Side-chain swaps in a nanobody designed against YbeY

The target was YbeY from Desulfonatronum, an endoribonuclease of a family involved in bacterial ribosomal RNA maturation. Its site combined a largely nonpolar helical surface with neighboring loops and a rim of charged residues. The binder was a nanobody (VHH) of 116 residues. All structures and binding outcomes described here were predicted by computer, not measured.

Target sequence: MTTTHHSRPRRKQPRPPRCAWLPEPPLRIQVDDMILRHPVLPLGRSELRNVLGRILERLELSGTNLELLITSDQAMAVLHAKHLNGVGPTNVLAFPNTTSAEKTRTCLGAIALNADAVIREAWLYRQNPIDQFIRLVTHALLHLTGFEHGQLMDELTESVVEEFQNGFSSPN

Starting nanobody: QLQLVESGGGLVQAGGSMRLSCAASGSFDYVIDGWHRQAPGKQRELVAAIIATLTAYDDSVKGRFTISRDNTKNTVYLQMNSLKVEDTAVYYCARKEVFRPSIEYWGQGTQVTVSS

Predicted starting complex, target first:
Amino acid sequence: MTTTHHSRPRRKQPRPPRCAWLPEPPLRIQVDDMILRHPVLPLGRSELRNVLGRILERLELSGTNLELLITSDQAMAVLHAKHLNGVGPTNVLAFPNTTSAEKTRTCLGAIALNADAVIREAWLYRQNPIDQFIRLVTHALLHLTGFEHGQLMDELTESVVEEFQNGFSSPN
Amino acid sequence: QLQLVESGGGLVQAGGSMRLSCAASGSFDYVIDGWHRQAPGKQRELVAAIIATLTAYDDSVKGRFTISRDNTKNTVYLQMNSLKVEDTAVYYCARKEVFRPSIEYWGQGTQVTVSS
């Protein structure tokens, strides 16, 4: 007798991003299949990596390992509930790496970014979607570095956004 | 093991100026430095922070306080101008290592007293 007839293919499910010790480039961007089929952000993966790398450089965090997951409202609601005991979707989640003590290429952590929230909030606040992307990613990075939420974190975040507005050339 | 030592506190008249220093032992790249203060009966509050060359300030001190860092001396400064009586507090420097953010190092604190 065999029990293999009960096996079913694994269903797609959201997963938390995590930092891994990899020999590959330190910045990894994964885009959820839902977002790939309905591109929400006006930037491709290569452009997102370039922007993320420049944010890290501005914070003097170049050379760190970081994973960025671009995902949707649905996946964020699951991640928020499962890993942070939260309710509903949120715009960005940060997953600190607390185990990177002895490696030369240390992992800062992982970020899950809700692309639906980026667009919705950009519209709501009359912001360029790219600026809102930078804002949410910078906010999450500052959180990963151990900065606490509050006025000062918000001020640092807006300073980075302003510098991107004034100092970056966009290929668009 | 990181140690932080504050200096420069004391008594000053309202409207005066004072500079606090925070010398750090040990060298870690990738740090966030900050100055906190705690007035009697109040909770400790972050008043200034620096990461890389970016700085941020609590609204109550903006325009009057300046945080800076000298990496060659591994020292963080807080320049305090136009001091007010409500600035009276024990001032603490603190440092977080970016890759170990659950660990925060604190100085022993230095008293700043602003008299009217």

Residues are numbered sequentially along each chain, not by an antibody scheme. In the starting model, the nanobody's CDR2 loop lay across target residues Arg58 to Glu60 and the helix bearing Gln151, Leu152, Glu155 and Leu156. CDR1 met target Leu61, Thr145 and Phe147, while CDR3 reached Thr145, Gly146 and the loop around Cys107. Each mutant was made from the best design so far and compared with it.

1. The swap I51Y, in CDR2, gave a much lower predicted affinity. Binder Ile51 had rested against target Leu156, pairing two aliphatic side chains. With tyrosine, the nanobody could not be placed reliably on the target, which suggested that a large ring with a polar tip did not fit this nonpolar spot.

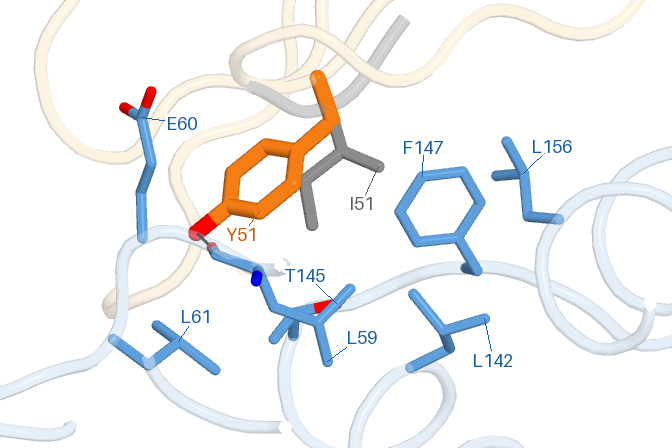
The I51Y swap near target Leu59, Leu142, Phe147 and Leu156, with the old side chain in gray, the new one in orange and target residues in blue. Only one of the repeated predictions is pictured each time, with dashes for its possible hydrogen bonds; only those that persist from model to model count as bonds in the text.

2. D58G, also in CDR2, was computed to be strongly unfavorable. Binder Asp58 had only grazed target Gln151 and Leu152, yet the mutant had no well-defined binding mode. Such slight contacts did not explain the loss, although glycine may have loosened the backbone beside binder Tyr57 and Asp59, both hydrogen-bonded to target Gln151.

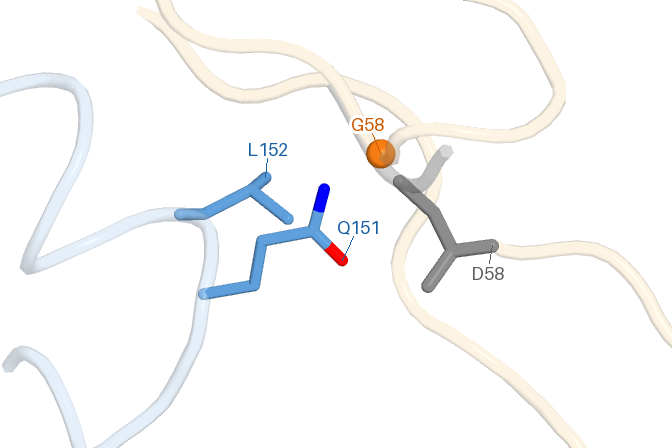
The D58G swap beside target Gln151 and Leu152.

3. With D58Y+K96R, predicted affinity was lower. Binder Tyr58 brushed target Gln151 and Leu152 as the aspartate had, and in CDR3 Arg96 kept the lysine's packing and hydrogen bond with the backbone of target Gly146. The unchanged contacts left the decline unexplained, and either swap could have caused it.

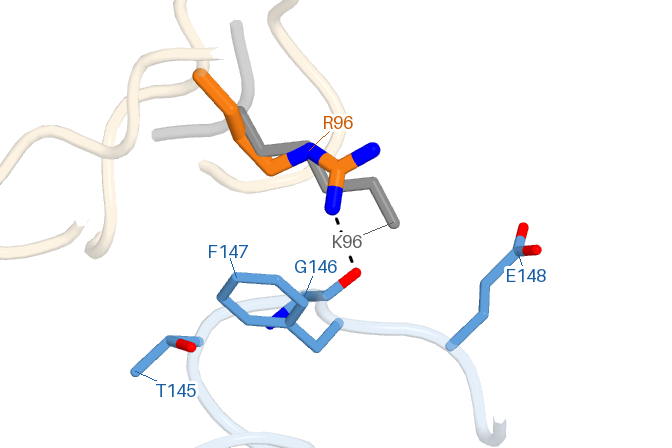
The K96R swap with target Thr145, Gly146, Phe147 and Glu148.

4. L54Q lowered predicted affinity sharply. Leu54 of CDR2 had lain against target Arg58, and the glutamine mutant could not be positioned with confidence. Arginine offers a hydrocarbon stalk as well as a charge, and leucine probably suited that surface better than a polar amide did.

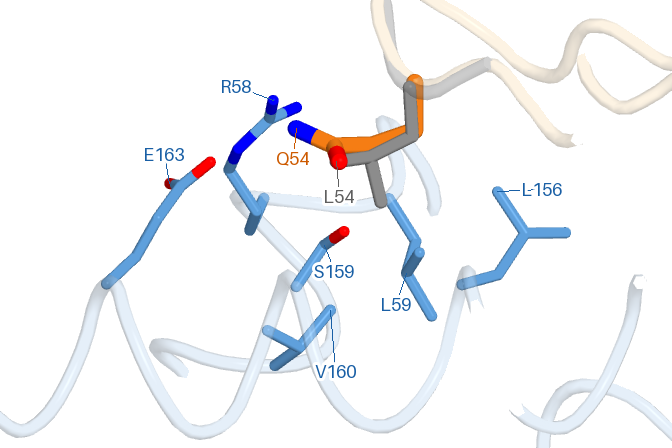
The L54Q variant laid onto the earlier design's pose, near target Arg58, Leu59, Leu156 and Val160.

5. The pair D58P+V98T was computed to be very unfavorable. Binder Asp58 had skimmed target Gln151 and Leu152, and Val98 of CDR3 had pressed against target Thr145, but the mutant gave no dependable complex. Proline may have distorted the backbone, or threonine may have put a hydroxyl where a methyl group fitted better; the two effects could not be separated.

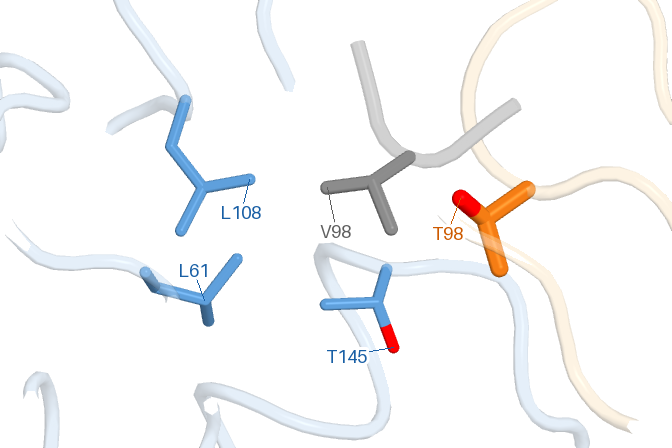
The V98T swap among target Leu61, Leu108 and Thr145.

6. For A52Y, predicted affinity was far lower. The small Ala52 of CDR2 had sat against target Leu59 and Glu60, and with tyrosine the binding geometry became uncertain. The loop probably approached the target too closely here to admit an aromatic ring.

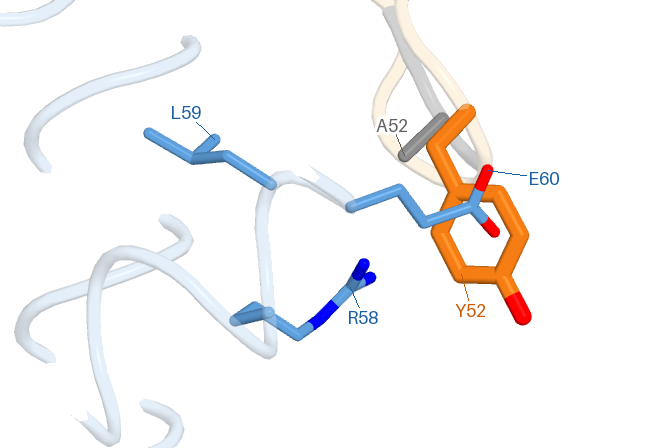
The A52Y variant superimposed on the earlier design's pose, beside target Arg58, Leu59 and Glu60.

7. Combining A56E+F99Q also gave a much lower predicted affinity. Ala56 of CDR2 had nestled among target Leu152, Glu155 and Leu156, while Phe99 of CDR3 had covered target Thr64, Thr106, Cys107 and Leu108. No reliable arrangement replaced these contacts. Repulsion between the new glutamate and target Glu155 was one plausible cause, and loss of the ring's broad packing surface was another. The starting nanobody remained the best design so far.

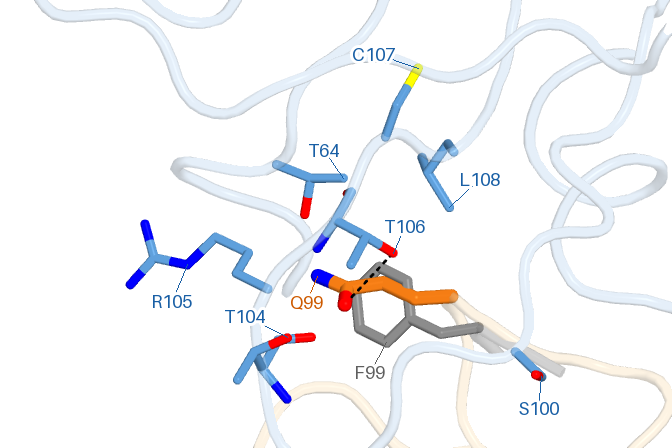
The F99Q swap facing target Thr64 and the loop from Thr104 to Leu108.

8. E97D, in CDR3, was computed to be favorable. Binder Glu97 had made no lasting contact with the target, whereas Asp97 formed a salt bridge with target Arg105. Elsewhere, binder Tyr30 gained a contact with target Thr64. Since the charge was unchanged, the shorter, less flexible side chain probably held its carboxylate in a better position. This mutant became the best design so far.

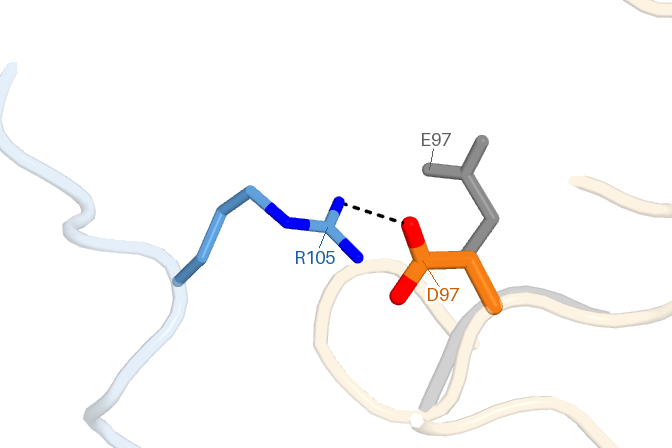
The E97D swap and target Arg105.

9. Adding L54S+A56I to that design made predicted affinity much lower, and neither swap was kept. Binder Leu54 had leaned on target Arg58, and binder Ala56 on target Leu152, Glu155 and Leu156; the mutant's placement was unresolved. Serine, like glutamine before it, would have given up nonpolar packing, while isoleucine may have crowded the helix.

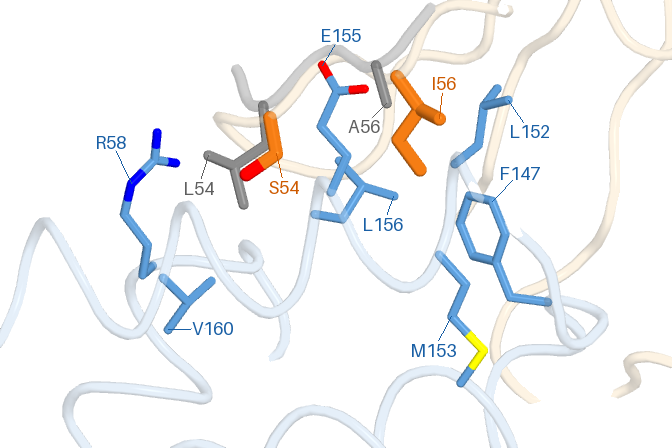
The L54S+A56I variant laid onto the earlier design's pose, with target Arg58, Leu152, Glu155 and Leu156.

10. With Y30G+S102D, predicted affinity was higher. Tyr30 of CDR1 had contacted target Leu61 and Thr64 and hydrogen-bonded to the backbone of target Ser62, whereas Gly30 only just reached Leu61. Binder position 102, in CDR3, had no persistent partner as serine or aspartate. The contacts therefore did not explain the gain. Glycine may have relieved strain, or the added negative charge may have acted at a distance, but neither swap was tested alone. Both were carried forward with E97D.

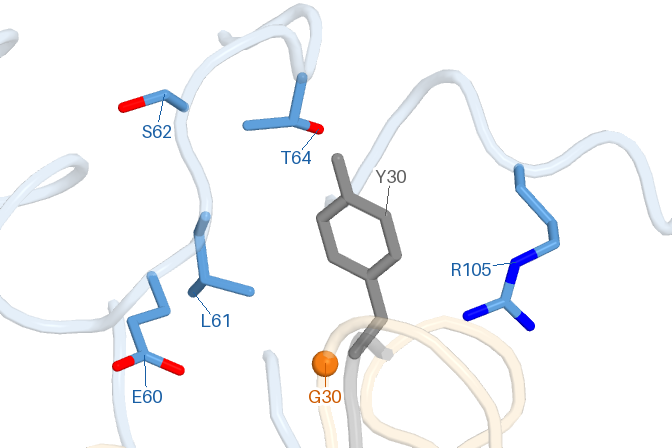
The Y30G swap near target Leu61, Ser62 and Thr64.

11. I51F+A52K was computed to be highly unfavorable and was not retained. In the best design so far, binder Ile51 touched target Leu59 and Leu156, and binder Ala52 touched target Leu59 and Glu60. The mutant yielded no trustworthy complex. Lysine might have been expected to pair with Glu60, but both swaps added bulk, as tyrosine had at each position, so crowding was a likely explanation.

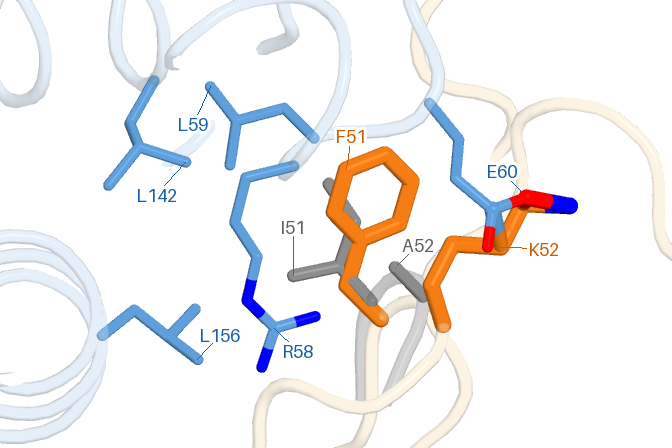
The I51F+A52K swaps with target Arg58, Leu59, Glu60, Leu142 and Leu156.

12. D97Y lowered predicted affinity. The salt bridge from binder Asp97 to target Arg105 disappeared, and tyrosine found no stable contact in its place. Together with the earlier glutamate, this suggested that the position depended on both negative charge and suitable length. Aspartate stayed.

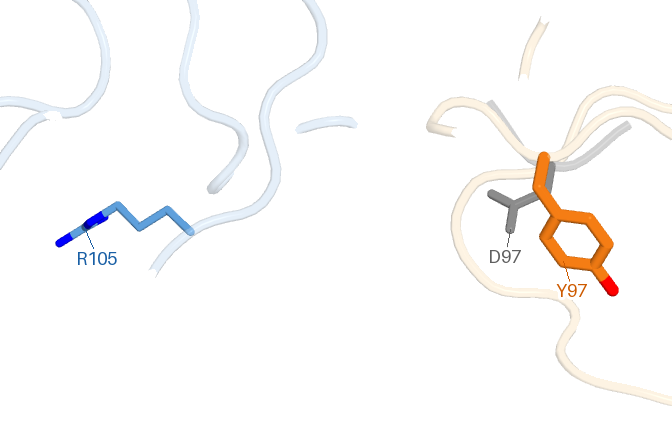
The D97Y swap and target Arg105.

13. Predicted affinity was much lower for V98L. Binder Leu98 kept the valine's contact with target Thr145 and also reached target Leu61. Binder Tyr57 gained a backbone hydrogen bond with target Glu155, and binder Pro101 met Thr145. However, Ala49 and Ala52 of CDR2 lost their contacts with target Phe147 and Leu59, respectively. The longer side chain may have shifted the nanobody and unseated part of CDR2, at a cost the new contacts did not repay. Valine was retained.

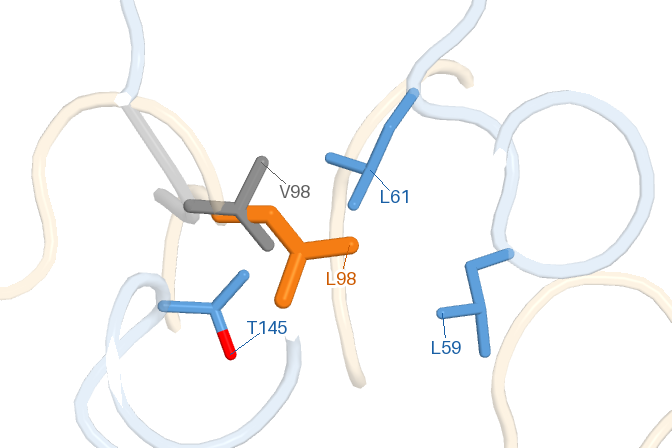
The V98L swap among target Leu59, Leu61 and Thr145.

14. I32T, in CDR1, gave a higher predicted affinity. Binder Ile32 had touched target Thr145 and Phe147, and Thr32 kept only the Phe147 contact. Meanwhile, binder Ile51 gained contacts with both of those residues, and binder Pro101 settled against Thr145. The smaller side chain, still branched at its beta carbon, seemed to let its neighbors sit closer to the target. The swap joined the best design so far.

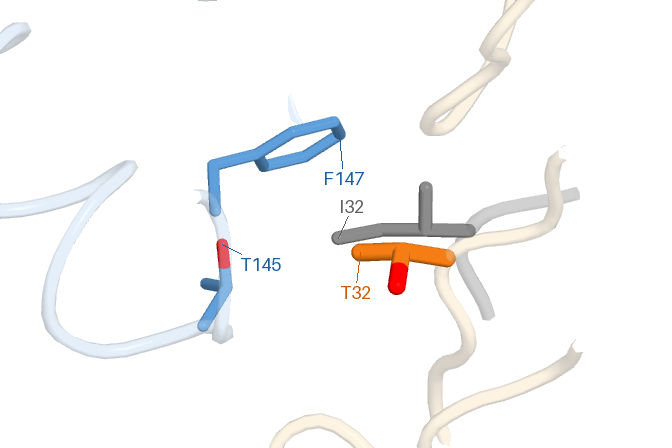
The I32T swap beside target Thr145 and Phe147.

15. F99E was computed to be unfavorable. Binder Phe99 had spread over target Thr64 and Arg105 to Leu108, but Glu99 made only glancing contact with Thr106 and formed no salt bridge with Arg105. Binder Asp59 gained a backbone hydrogen bond with target Gln151, while binder Pro101 parted from target Thr145. The target loop apparently suited a broad aromatic surface better than a charge, and phenylalanine was kept.

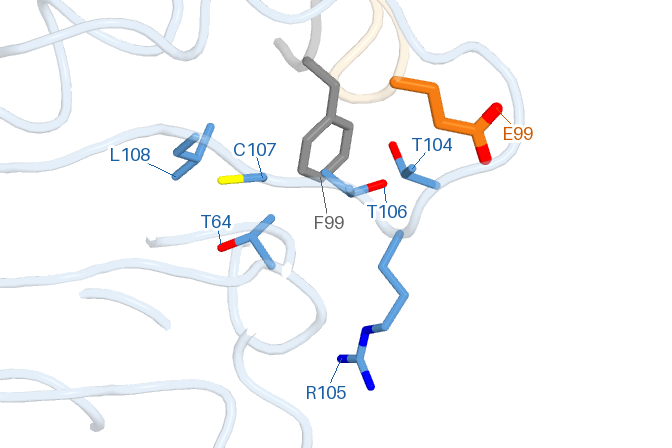
The F99E swap facing target Thr64, Arg105, Thr106, Cys107 and Leu108.

16. With T53H+K96Y, predicted affinity was far lower, and neither swap was adopted. Thr53 of CDR2 had hydrogen-bonded to target Arg58, and Lys96 of CDR3 to the backbone of target Gly146. The mutant had no clear orientation on the target. Rigid rings may have been unable to reproduce those bonds, though the share of each swap was unknown.

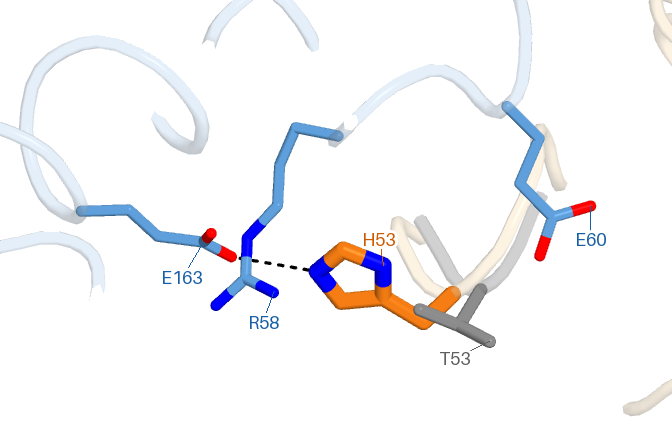
The T53H swap near target Arg58, Glu60 and Glu163.

The best design overall was mutant 14, which differed from the start by Y30G+I32T+E97D+S102D. Its predicted affinity was much higher than that of the starting nanobody, and its interface was modelled with confidence.

Final nanobody: QLQLVESGGGLVQAGGSMRLSCAASGSFDGVTDGWHRQAPGKQRELVAAIIATLTAYDDSVKGRFTISRDNTKNTVYLQMNSLKVEDTAVYYCARKDVFRPDIEYWGQGTQVTVSS

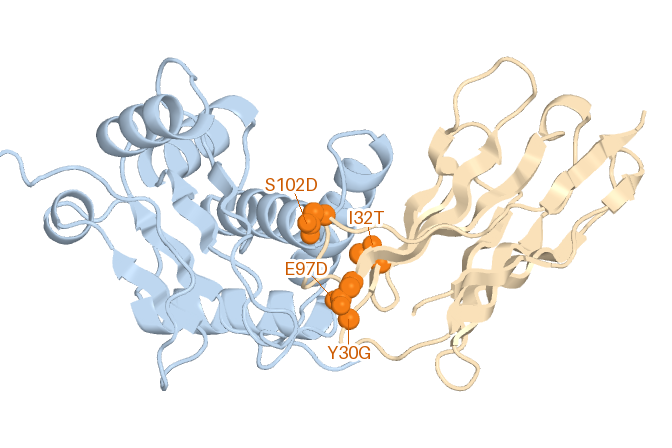
The whole final complex, with the target in pale blue, the binder in pale orange and the side chains that differ from the start as orange spheres.

Against this target, the predictions favored a compact, mostly nonpolar CDR2. At its center, binder Ile51 fitted among target Leu59, Leu142, Thr145, Phe147 and Leu156. Alanines at binder positions 49, 52 and 56 lay close to the surface, while Thr53 and Leu54 gave target Arg58 a hydrogen bond and a nonpolar partner. The framework, which was not varied, supplied Leu46 against target Leu152, Asp59 hydrogen-bonded to target Gln151 and Lys62 in a salt bridge with target Glu155.

Around that core, the predictions favored a small threonine at binder position 32 beside target Phe147, lysine at 96 for the backbone of Gly146, a short acid at 97 for Arg105, valine at 98 against Thr145 and an aromatic ring at 99 over the loop around Cys107. Binder Gly30 and Asp102 were supported only as a pair. The changes to avoid, by the same predictions, were added bulk at binder positions 51, 52 and 98, polar replacements at 54 and 99, and loss of aspartate at 58 or 97. Larger residues at 53, 56 and 96 were also suspect, although they appeared only in double mutants.